# Antibody Contacts on a Ubiquitin-like Domain Protein from *Rhamnella rubrinervis*

The target is a ubiquitin-like domain-containing protein from the plant *Rhamnella rubrinervis*.

Target sequence: MEVPGPASFLQEKQKIKEIANVEEDRNPVLQPRDPKVSIVAKSSNREDEPINVRETQSAAHLRNKISRRWGIFPPSKITLTRLFHAMEDDHLLSDYYVCEGAEVNVVVHVSPR

Starting antibody, VH and VL, each numbered sequentially: VH: QVQLVQSGAEVKKPGSSVKVSCKASGGTSSTLTISWVRQAPGQGLEWMGWILLIGGYANYAQKFQGRVIITADESSNTAYMELNSLKSEDTAVYYCAKYPFPSPTGRPLSSSYAIDIWGQGTMVTVSS VL: DIVLTQTPLSLPVSLGDQASISCRSSQSLVFSNGDNLLHWYLQKPGQSPKLLIYKASNRYSGVPDRFSGSGSGTDFTLKISRVEAEDLGVYFCSQIVDESSVTFGAGTKLELK

Modelled complex:
Amino acid sequence: MEVPGPASFLQEKQKIKEIANVEEDRNPVLQPRDPKVSIVAKSSNREDEPINVRETQSAAHLRNKISRRWGIFPPSKITLTRLFHAMEDDHLLSDYYVCEGAEVNVVVHVSPR
Amino acid sequence: QVQLVQSGAEVKKPGSSVKVSCKASGGTSSTLTISWVRQAPGQGLEWMGWILLIGGYANYAQKFQGRVIITADESSNTAYMELNSLKSEDTAVYYCAKYPFPSPTGRPLSSSYAIDIWGQGTMVTVSS
Amino acid sequence: DIVLTQTPLSLPVSLGDQASISCRSSQSLVFSNGDNLLHWYLQKPGQSPKLLIYKASNRYSGVPDRFSGSGSGTDFTLKISRVEAEDLGVYFCSQIVDESSVTFGAGTKLELK
């Protein structure tokens, strides 16, 4: 059974291992497809909103997507945070432990950054 | 490397409030997050909450919800922690602390989910 | 809240001894990518805590190689191969996988016999 860490709804991948533990990233199953995951966008004045992303997309991609969905322009009025970190545009969502069920805080500024 | 410098020690009466400052220097920036952690004499560490300096977005530990206000002044890279309705059991050293910045050029993300730099601490004594 | 239980609470040693400190978590700290988000700090008398080991087994910059961390899931160990006088103080484990609840172990005081 998948036992997620405290990042809540996170599915601990059913890990194959044990005998063949000597083998590694050579395993073809470890060339993951780039599946869509549903994250939860949280804000102080909106209901939580599920958003589909791929973990290999950039933080900029997610910020732009939220900008369009919430009608907040320019996108630089938005800062995203995940697990105590402001997300930087040129980093992947996976760099911030974004996964199925991850909560991402959406901070909307009065003025563009 | 970032340094966190806190305001000086304070002696307070029960029922009053205290506001401790934490100035970040020697690095970036508007993307910094600051946690507040306290330690009563001879006791362990107790997390109080955190803030994103840009925009002042703060979250609080449930124990302190309603008594603590964490704010920020982005222009001076300073975070503040205000604790209201002080009691003698609030006597503690109050620390601010930060997570590593994501590096524009490489690795530090591997350590970015641990607090790496702590302020020097601010002793707050609550006594009648 | 995730409870971190450290044992022992007091560890008297002679200089040159090997020391071993345990931290047990009430919930798994393994993230889906295999990372264990459990960290170790040393607080010397009169000082702020300092990071020693992050993500269970990684030494922070400047930490001597006599410090090592191990463990996964719920059971973690910090070892000091040869205790030196500068190693005396209180050791804390900490988890930071849920930004709404950060917890620390109660601490283990490493002290001279």

Every structure and binding outcome described here was computed by a structure prediction model, and none was measured.

## CDR-H1 and CDR-H3 beside target H85 and E88

The first variant carried three VH replacements: T to R at position 31 in CDR-H1, and L to G at position 109 and Y to H at position 113 in CDR-H3. It was predicted to bind more tightly than the starting design, so all three were carried forward. T31 had only packed against target A86. R31 kept that contact, added a salt bridge with target E88 and hydrogen-bonded to the backbone of target M87. L109 had touched target H91 and D95, whereas G109 made no steady contact. H113 still packed on target L83, H85 and Y97, but lost the bond Y113 had made to the D95 backbone. The positive charge of R31 opposite acidic E88 probably contributed, although no variant separated the three replacements.

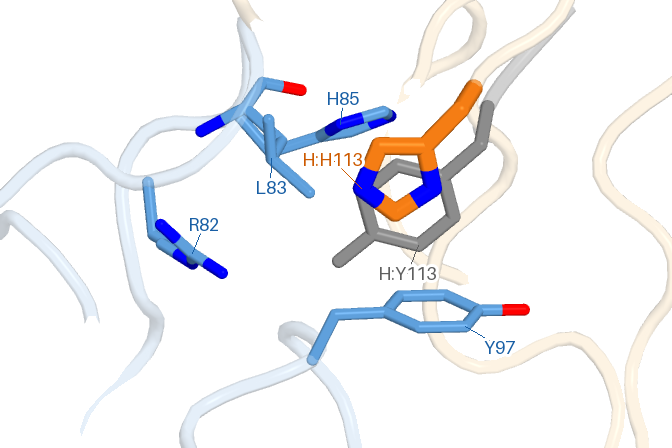
Close-up of Y to H at VH position 113, with the old side chain in gray, the new one in orange and target residues R82, L83, H85 and Y97 in blue. Each close-up shows one of several predicted models, with close polar atoms joined by dashes; the text goes by what most predictions agree on, which may be fewer bonds.

## CDR-L3 beside target F84 and N105

Two VL replacements came next, L to V at position 37 in CDR-L1 and E to Y at position 99 in CDR-L3. Together they were expected to hurt binding badly, and the current lead stood. In that lead, L37 packed on target Y97, while E99 packed on L83 and F84, hydrogen-bonded to their backbone and also bonded to N105. The variant could not be placed reliably on the target, so its own contacts cannot be read. Tyrosine lacks the negative charge of glutamate, which may have mattered in this polar setting.

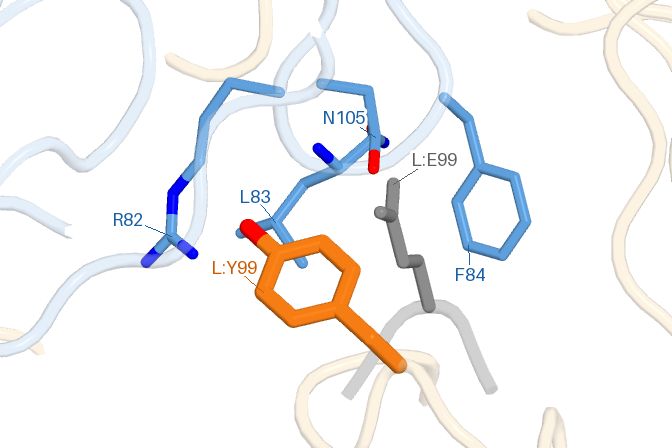
Close-up of E to Y at VL position 99, with target residues R82, L83, F84 and N105.

Another variant paired T to N at VH position 105 with S to Q at position 57 and E to F at position 99 in VL. It was predicted to bind more weakly and was set aside. Neither N105 in CDR-H3 nor Q57 in CDR-L2 touched the target steadily, and nor had the residues they replaced. F99 packed on target L83 and Y97 but made none of E99's hydrogen bonds, and the antibody settled in a different position. The loss of polar bonding at VL position 99 is a likely contributor, since phenylalanine offers only an aromatic surface.

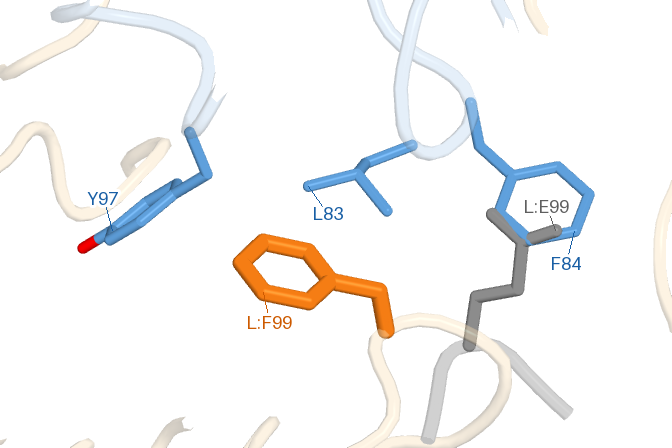
Close-up of E to F at VL position 99, with target residues L83, F84 and Y97.

## CDR-H3 and CDR-H2 around target H91 and T81

A variant with S to N at position 103 and S to H at position 110, both in VH CDR-H3, was predicted to bind more weakly, leaving the lead unchanged. The backbone of S103 had hydrogen-bonded to target H91; N103 only grazed H91 and D95. Position 110 had no steady target contact before or after. Nearby, VH P102 lost its packing on target E88. The missing backbone bond may explain part of the loss, but the two replacements were not tested apart.

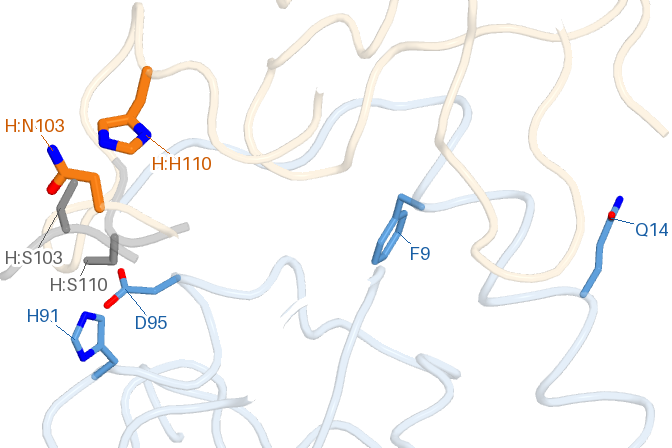
Close-up of S to N at VH position 103 and S to H at VH position 110, with target residues F9, Q14, H91 and D95.

Three replacements were then combined: L to Y at position 52 and P to V at position 108 in VH, and L to Y at position 37 in VL. Binding was predicted to be far weaker, and none was kept. In the lead, L52 in CDR-H2 packed on target T81 and V107, VL L37 packed on Y97, and P108 in CDR-H3 had no steady contact. The model gave no dependable placement for this variant. Tyrosine's greater bulk may fit poorly where leucine had sat, though the blame cannot be divided.

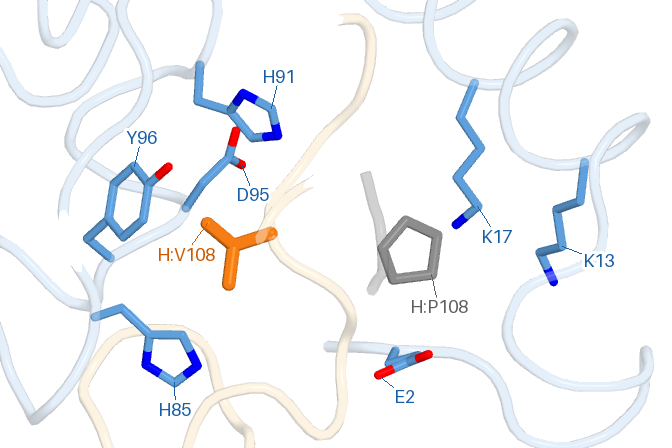
Close-up of P to V at VH position 108, with target residues E2, K13, K17, H85, H91, D95 and Y96.

Position 52 changed again, from L to D, alongside Y to P at position 99 and S to R at position 103, all in VH. This variant, too, was expected to bind far more weakly, and the lead remained in place. It replaced L52 beside target T81 and V107, Y99 against F84, and S103, whose backbone bonded to H91. No reliable arrangement emerged from which to read new contacts. A charged aspartate is a poor substitute for leucine's greasy packing, which may be one cause among three.

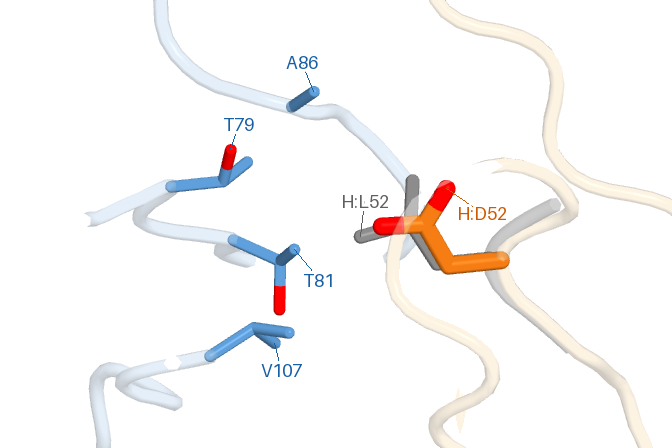
Close-up of L to D at VH position 52, with target residues T79, T81, A86 and V107.

## Charged and aromatic contacts across both chains

The next variant joined R to L at position 31 and R to N at position 107 in VH with E to V at position 99 in VL. It was predicted to bind far more weakly and was not adopted. R31 had held target E88 and the M87 backbone, R107 in CDR-H3 had formed a salt bridge with D95, and E99 had bonded to N105 and to the backbone of L83 and F84. Again the variant's position was too uncertain to interpret. Removing charge beside E88 and polarity beside N105 probably hurt, but the share owed to each replacement is unknown.

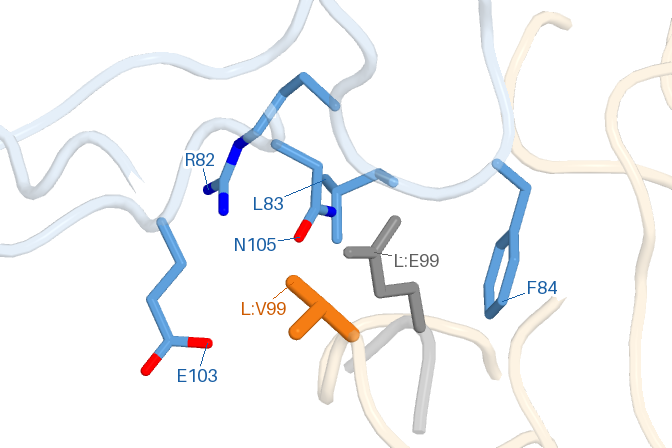
Close-up of E to V at VL position 99, with target residues R82, L83, F84, E103 and N105.

Y to L at position 99 and G to A at position 106 in VH, with N to D at position 33 in VL, made up another variant. A large loss of binding was predicted, and the lead was retained. Y99 had packed on target F84, G106 had lightly approached D95, and N33 in CDR-L1 had lightly approached Y97. The variant's contacts could not be determined with any confidence. Leucine cannot offer the aromatic surface that tyrosine presented to F84, a possible but unisolated reason.

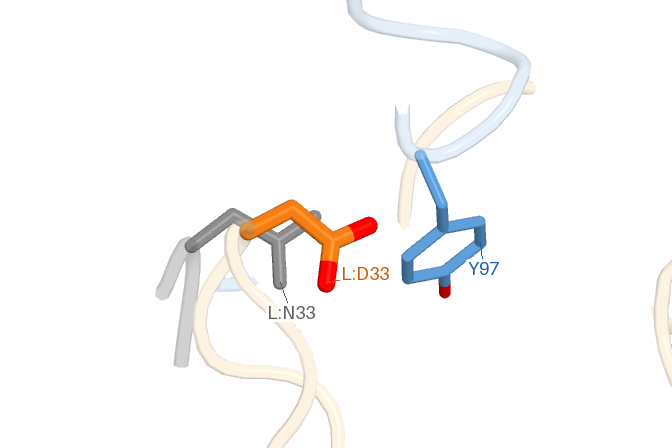
Close-up of N to D at VL position 33, with target residue Y97.

Three VH positions changed together in the variant with R to F at 31, W to F at 50 and Y to I at 99. It was expected to hurt binding, and the lead was left as it was. F31 still packed on target A86 and E88 but lost the salt bridge and the bond to the M87 backbone. F50 in CDR-H2 kept W50's packing on F84, while I99 lost Y99's contact there. New contacts from L52 to A86 and from T105 to D95 came as I54 left H109, P102 left E88 and the S103 backbone bond to H91 disappeared. The uncharged ring at position 31 could not replace arginine's attraction to E88, a plausible part of the loss.

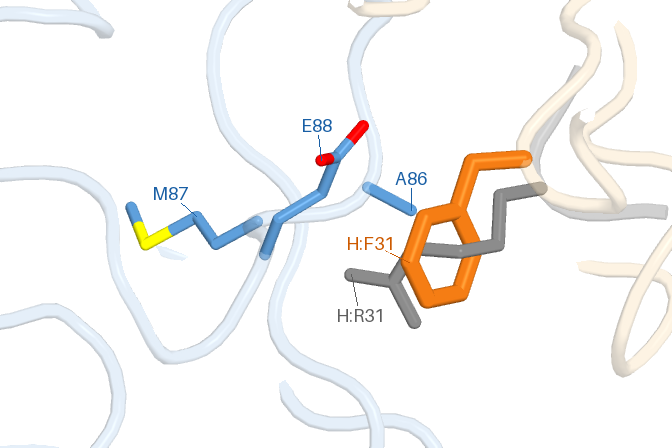
Close-up of R to F at VH position 31, with target residues A86, M87 and E88.

## The CDR-H3 loop and CDR-H1 near target D95 and E88

In CDR-H3 of VH, T to R at position 105 was paired with G to D at position 106. Predicted binding was essentially unchanged, and neither replacement was carried forward. Neither new side chain touched the target steadily; G106 had only grazed D95 beforehand. P102 also lost its packing on target E88. With so little direct contact at the changed positions, a small net effect seems reasonable.

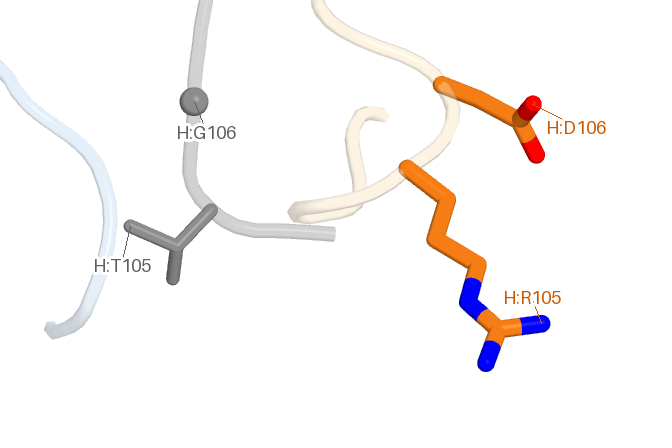
Close-up of T to R at VH position 105 and G to D at VH position 106, with no target residue close enough to be drawn.

R to S at VH position 107, tested alone, left predicted binding about level with the lead, which stayed in place. R107's salt bridge with target D95 vanished, and S107 made no steady contact. The antibody also shifted, and L52 lost its packing on T81. The salt bridge therefore appears to have added little net predicted affinity, despite its opposite charges.

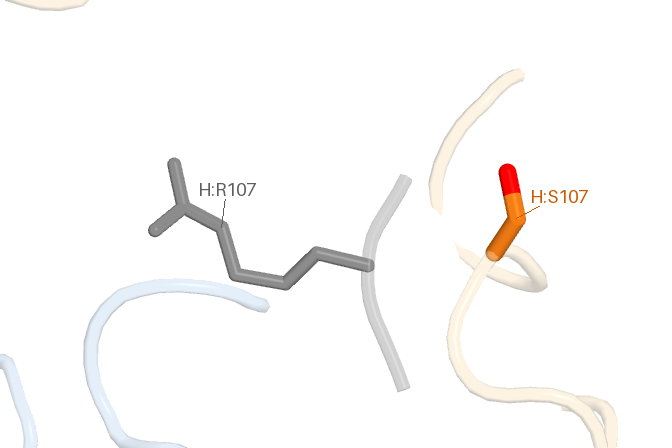
Close-up of R to S at VH position 107, with no target residue close enough to be drawn.

A variant with R to N at VH position 31 and G to W at VL position 34 was predicted to bind more weakly, so neither replacement was kept. N31 retained a hydrogen bond to target E88 but lost the salt bridge, the packing and the bond to the M87 backbone. W34 in CDR-L1, like G34, had no steady contact. The shifted antibody gained packing from VH L52 on A86 and VL F31 on L83, but lost VH contacts from W47 to F84 and from I54 to H109, and the P100 backbone bond to H85. Asparagine's lack of charge is a likely factor, though W34 may also have contributed.

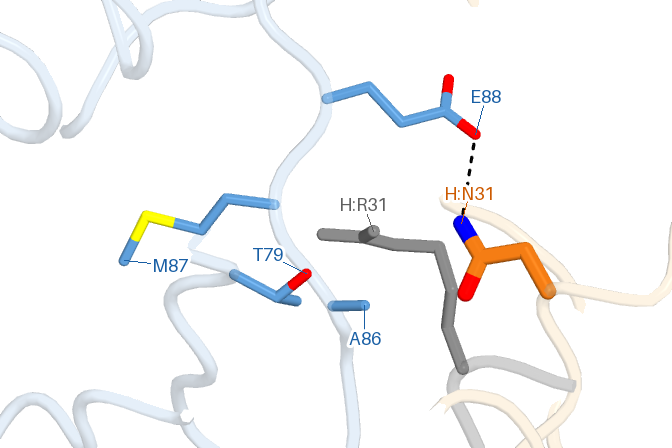
Close-up of R to N at VH position 31, with target residues T79, A86, M87 and E88.

S to P at VH position 110, made alone, was expected to hurt, and S110 was retained. Neither residue contacted the target directly. Around them, W50 gained packing on target T81, and T105 gained contacts with L92 and D95, while L52 lost T81, P102 lost E88 and H113 lost H85. This mixture of gains and losses does not clearly explain the outcome.

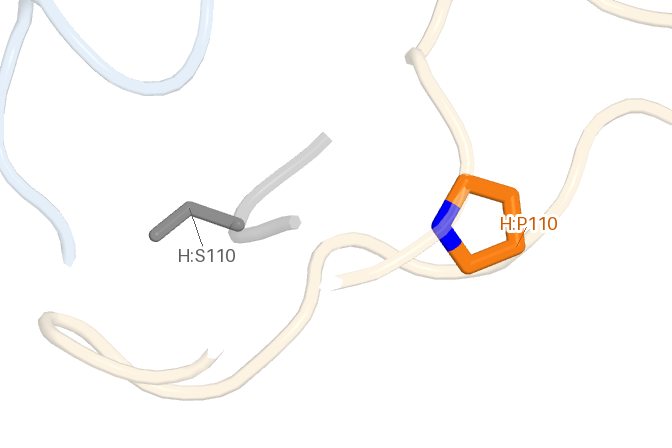
Close-up of S to P at VH position 110, with no target residue close enough to be drawn.

## CDR-H2, CDR-H3 and CDR-L3 along target L83 to V107

L to S at VH position 52 was joined by N to L at VL position 58 in CDR-L2. The pair was predicted to bind far more weakly and was rejected. S52 only brushed target A86, abandoning L52's packing on T81 and V107; position 58 made no steady contact either way. R31 lost its packing on A86 and its bond to the M87 backbone, and W47 lost F84. Serine is smaller and more polar than leucine, which probably left the site poorly filled.

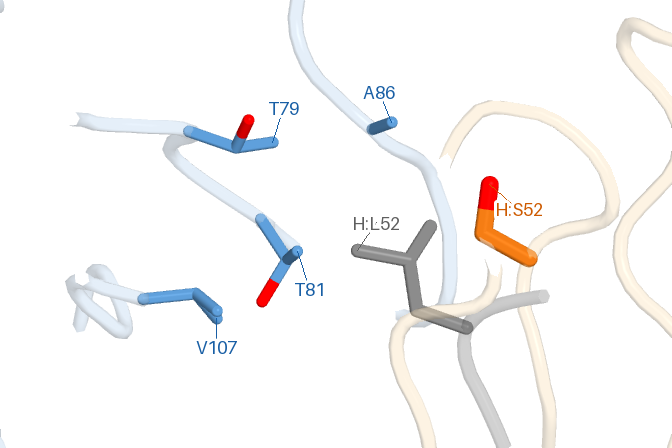
Close-up of L to S at VH position 52, with target residues T79, T81, A86 and V107.

S to P at VH position 103, a single replacement, was predicted to bind more tightly and became part of the lead. P103 preserved the backbone hydrogen bond to target H91. G106 gained a backbone bond to D95, although P102 lost E88 and H113 lost H85. Because the H91 bond came from the backbone, losing serine's polar side chain need not have cost it; the contacts do not fully account for the gain.

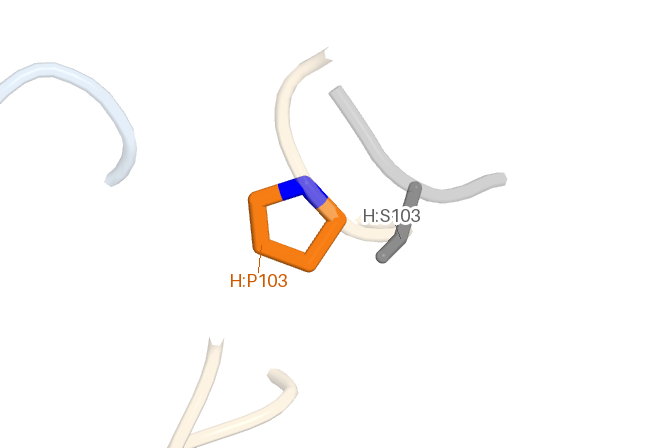
Close-up of S to P at VH position 103, with no target residue close enough to be drawn.

Two neighboring VL replacements in CDR-L3, D to S at position 98 and E to D at position 99, were expected to help, and both were carried forward. S98 still grazed target L83 and F84, though no longer M1. D99 kept packing on F84 and bonding to N105, but gave up E99's contacts with L83 and the backbone bonds. VH L52 gained packing on T79. Aspartate's retained acidity may have preserved the useful polar contact, but the benefit cannot be assigned to either replacement alone.

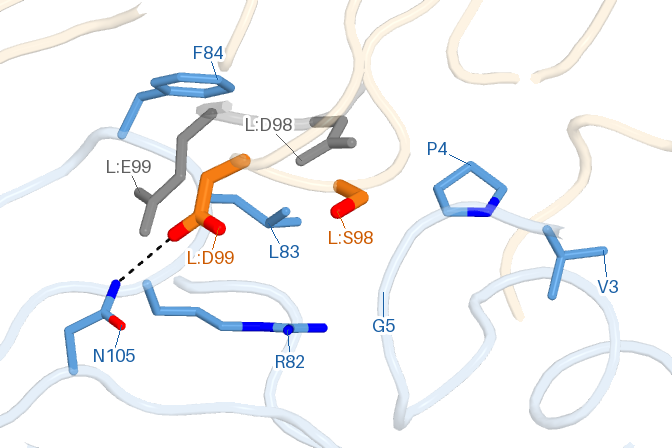
Close-up of D to S at VL position 98 and E to D at VL position 99, with target residues V3, P4, G5, R82, L83, F84 and N105.

The best design overall combined R31, P103, G109 and H113 in VH with S98 and D99 in VL. It was predicted to bind far more tightly than the starting antibody.

Final antibody, VH and VL: VH: QVQLVQSGAEVKKPGSSVKVSCKASGGTSSRLTISWVRQAPGQGLEWMGWILLIGGYANYAQKFQGRVIITADESSNTAYMELNSLKSEDTAVYYCAKYPFPPPTGRPGSSSHAIDIWGQGTMVTVSS VL: DIVLTQTPLSLPVSLGDQASISCRSSQSLVFSNGDNLLHWYLQKPGQSPKLLIYKASNRYSGVPDRFSGSGSGTDFTLKISRVEAEDLGVYFCSQIVSDSSVTFGAGTKLELK

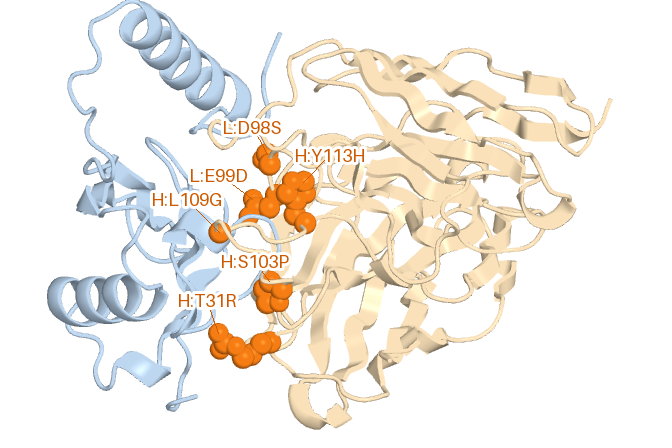
The whole final complex, with the target in pale blue, the binder in pale orange and the side chains that differ from the start as orange spheres.

## What this target wants from a binder

The predictions favor a positively charged R at VH position 31, facing target E88; L, F and N all accompanied weaker predicted binding, though always alongside other replacements. VH position 52 favors a medium-sized, greasy L against T79, T81 and V107. Y, D and S there each came with a large predicted loss, again in combinations.

Around target F84, the modelled interface relies on VH W47, W50 and Y99 and VL I96 and V102. An aromatic Y at VH position 99 is the safer choice, since P, L and I all appeared in weaker variants. VL position 99 favors a short acid, D, which reaches both F84 and N105; Y, F and V are best avoided, with the caution that none was tested alone.

In CDR-H3, P at VH position 103 is favored, and S at position 110 should not become P. The charge at position 107 looks dispensable, as S did about as well as R. H at position 113 keeps useful packing in the final model, but its own effect was never isolated. VH T33 and Y57 and VL D35 supply further polar contacts, to F84, N105 and Y97 respectively. They were never varied, so keeping them is a cautious choice, not a tested rule.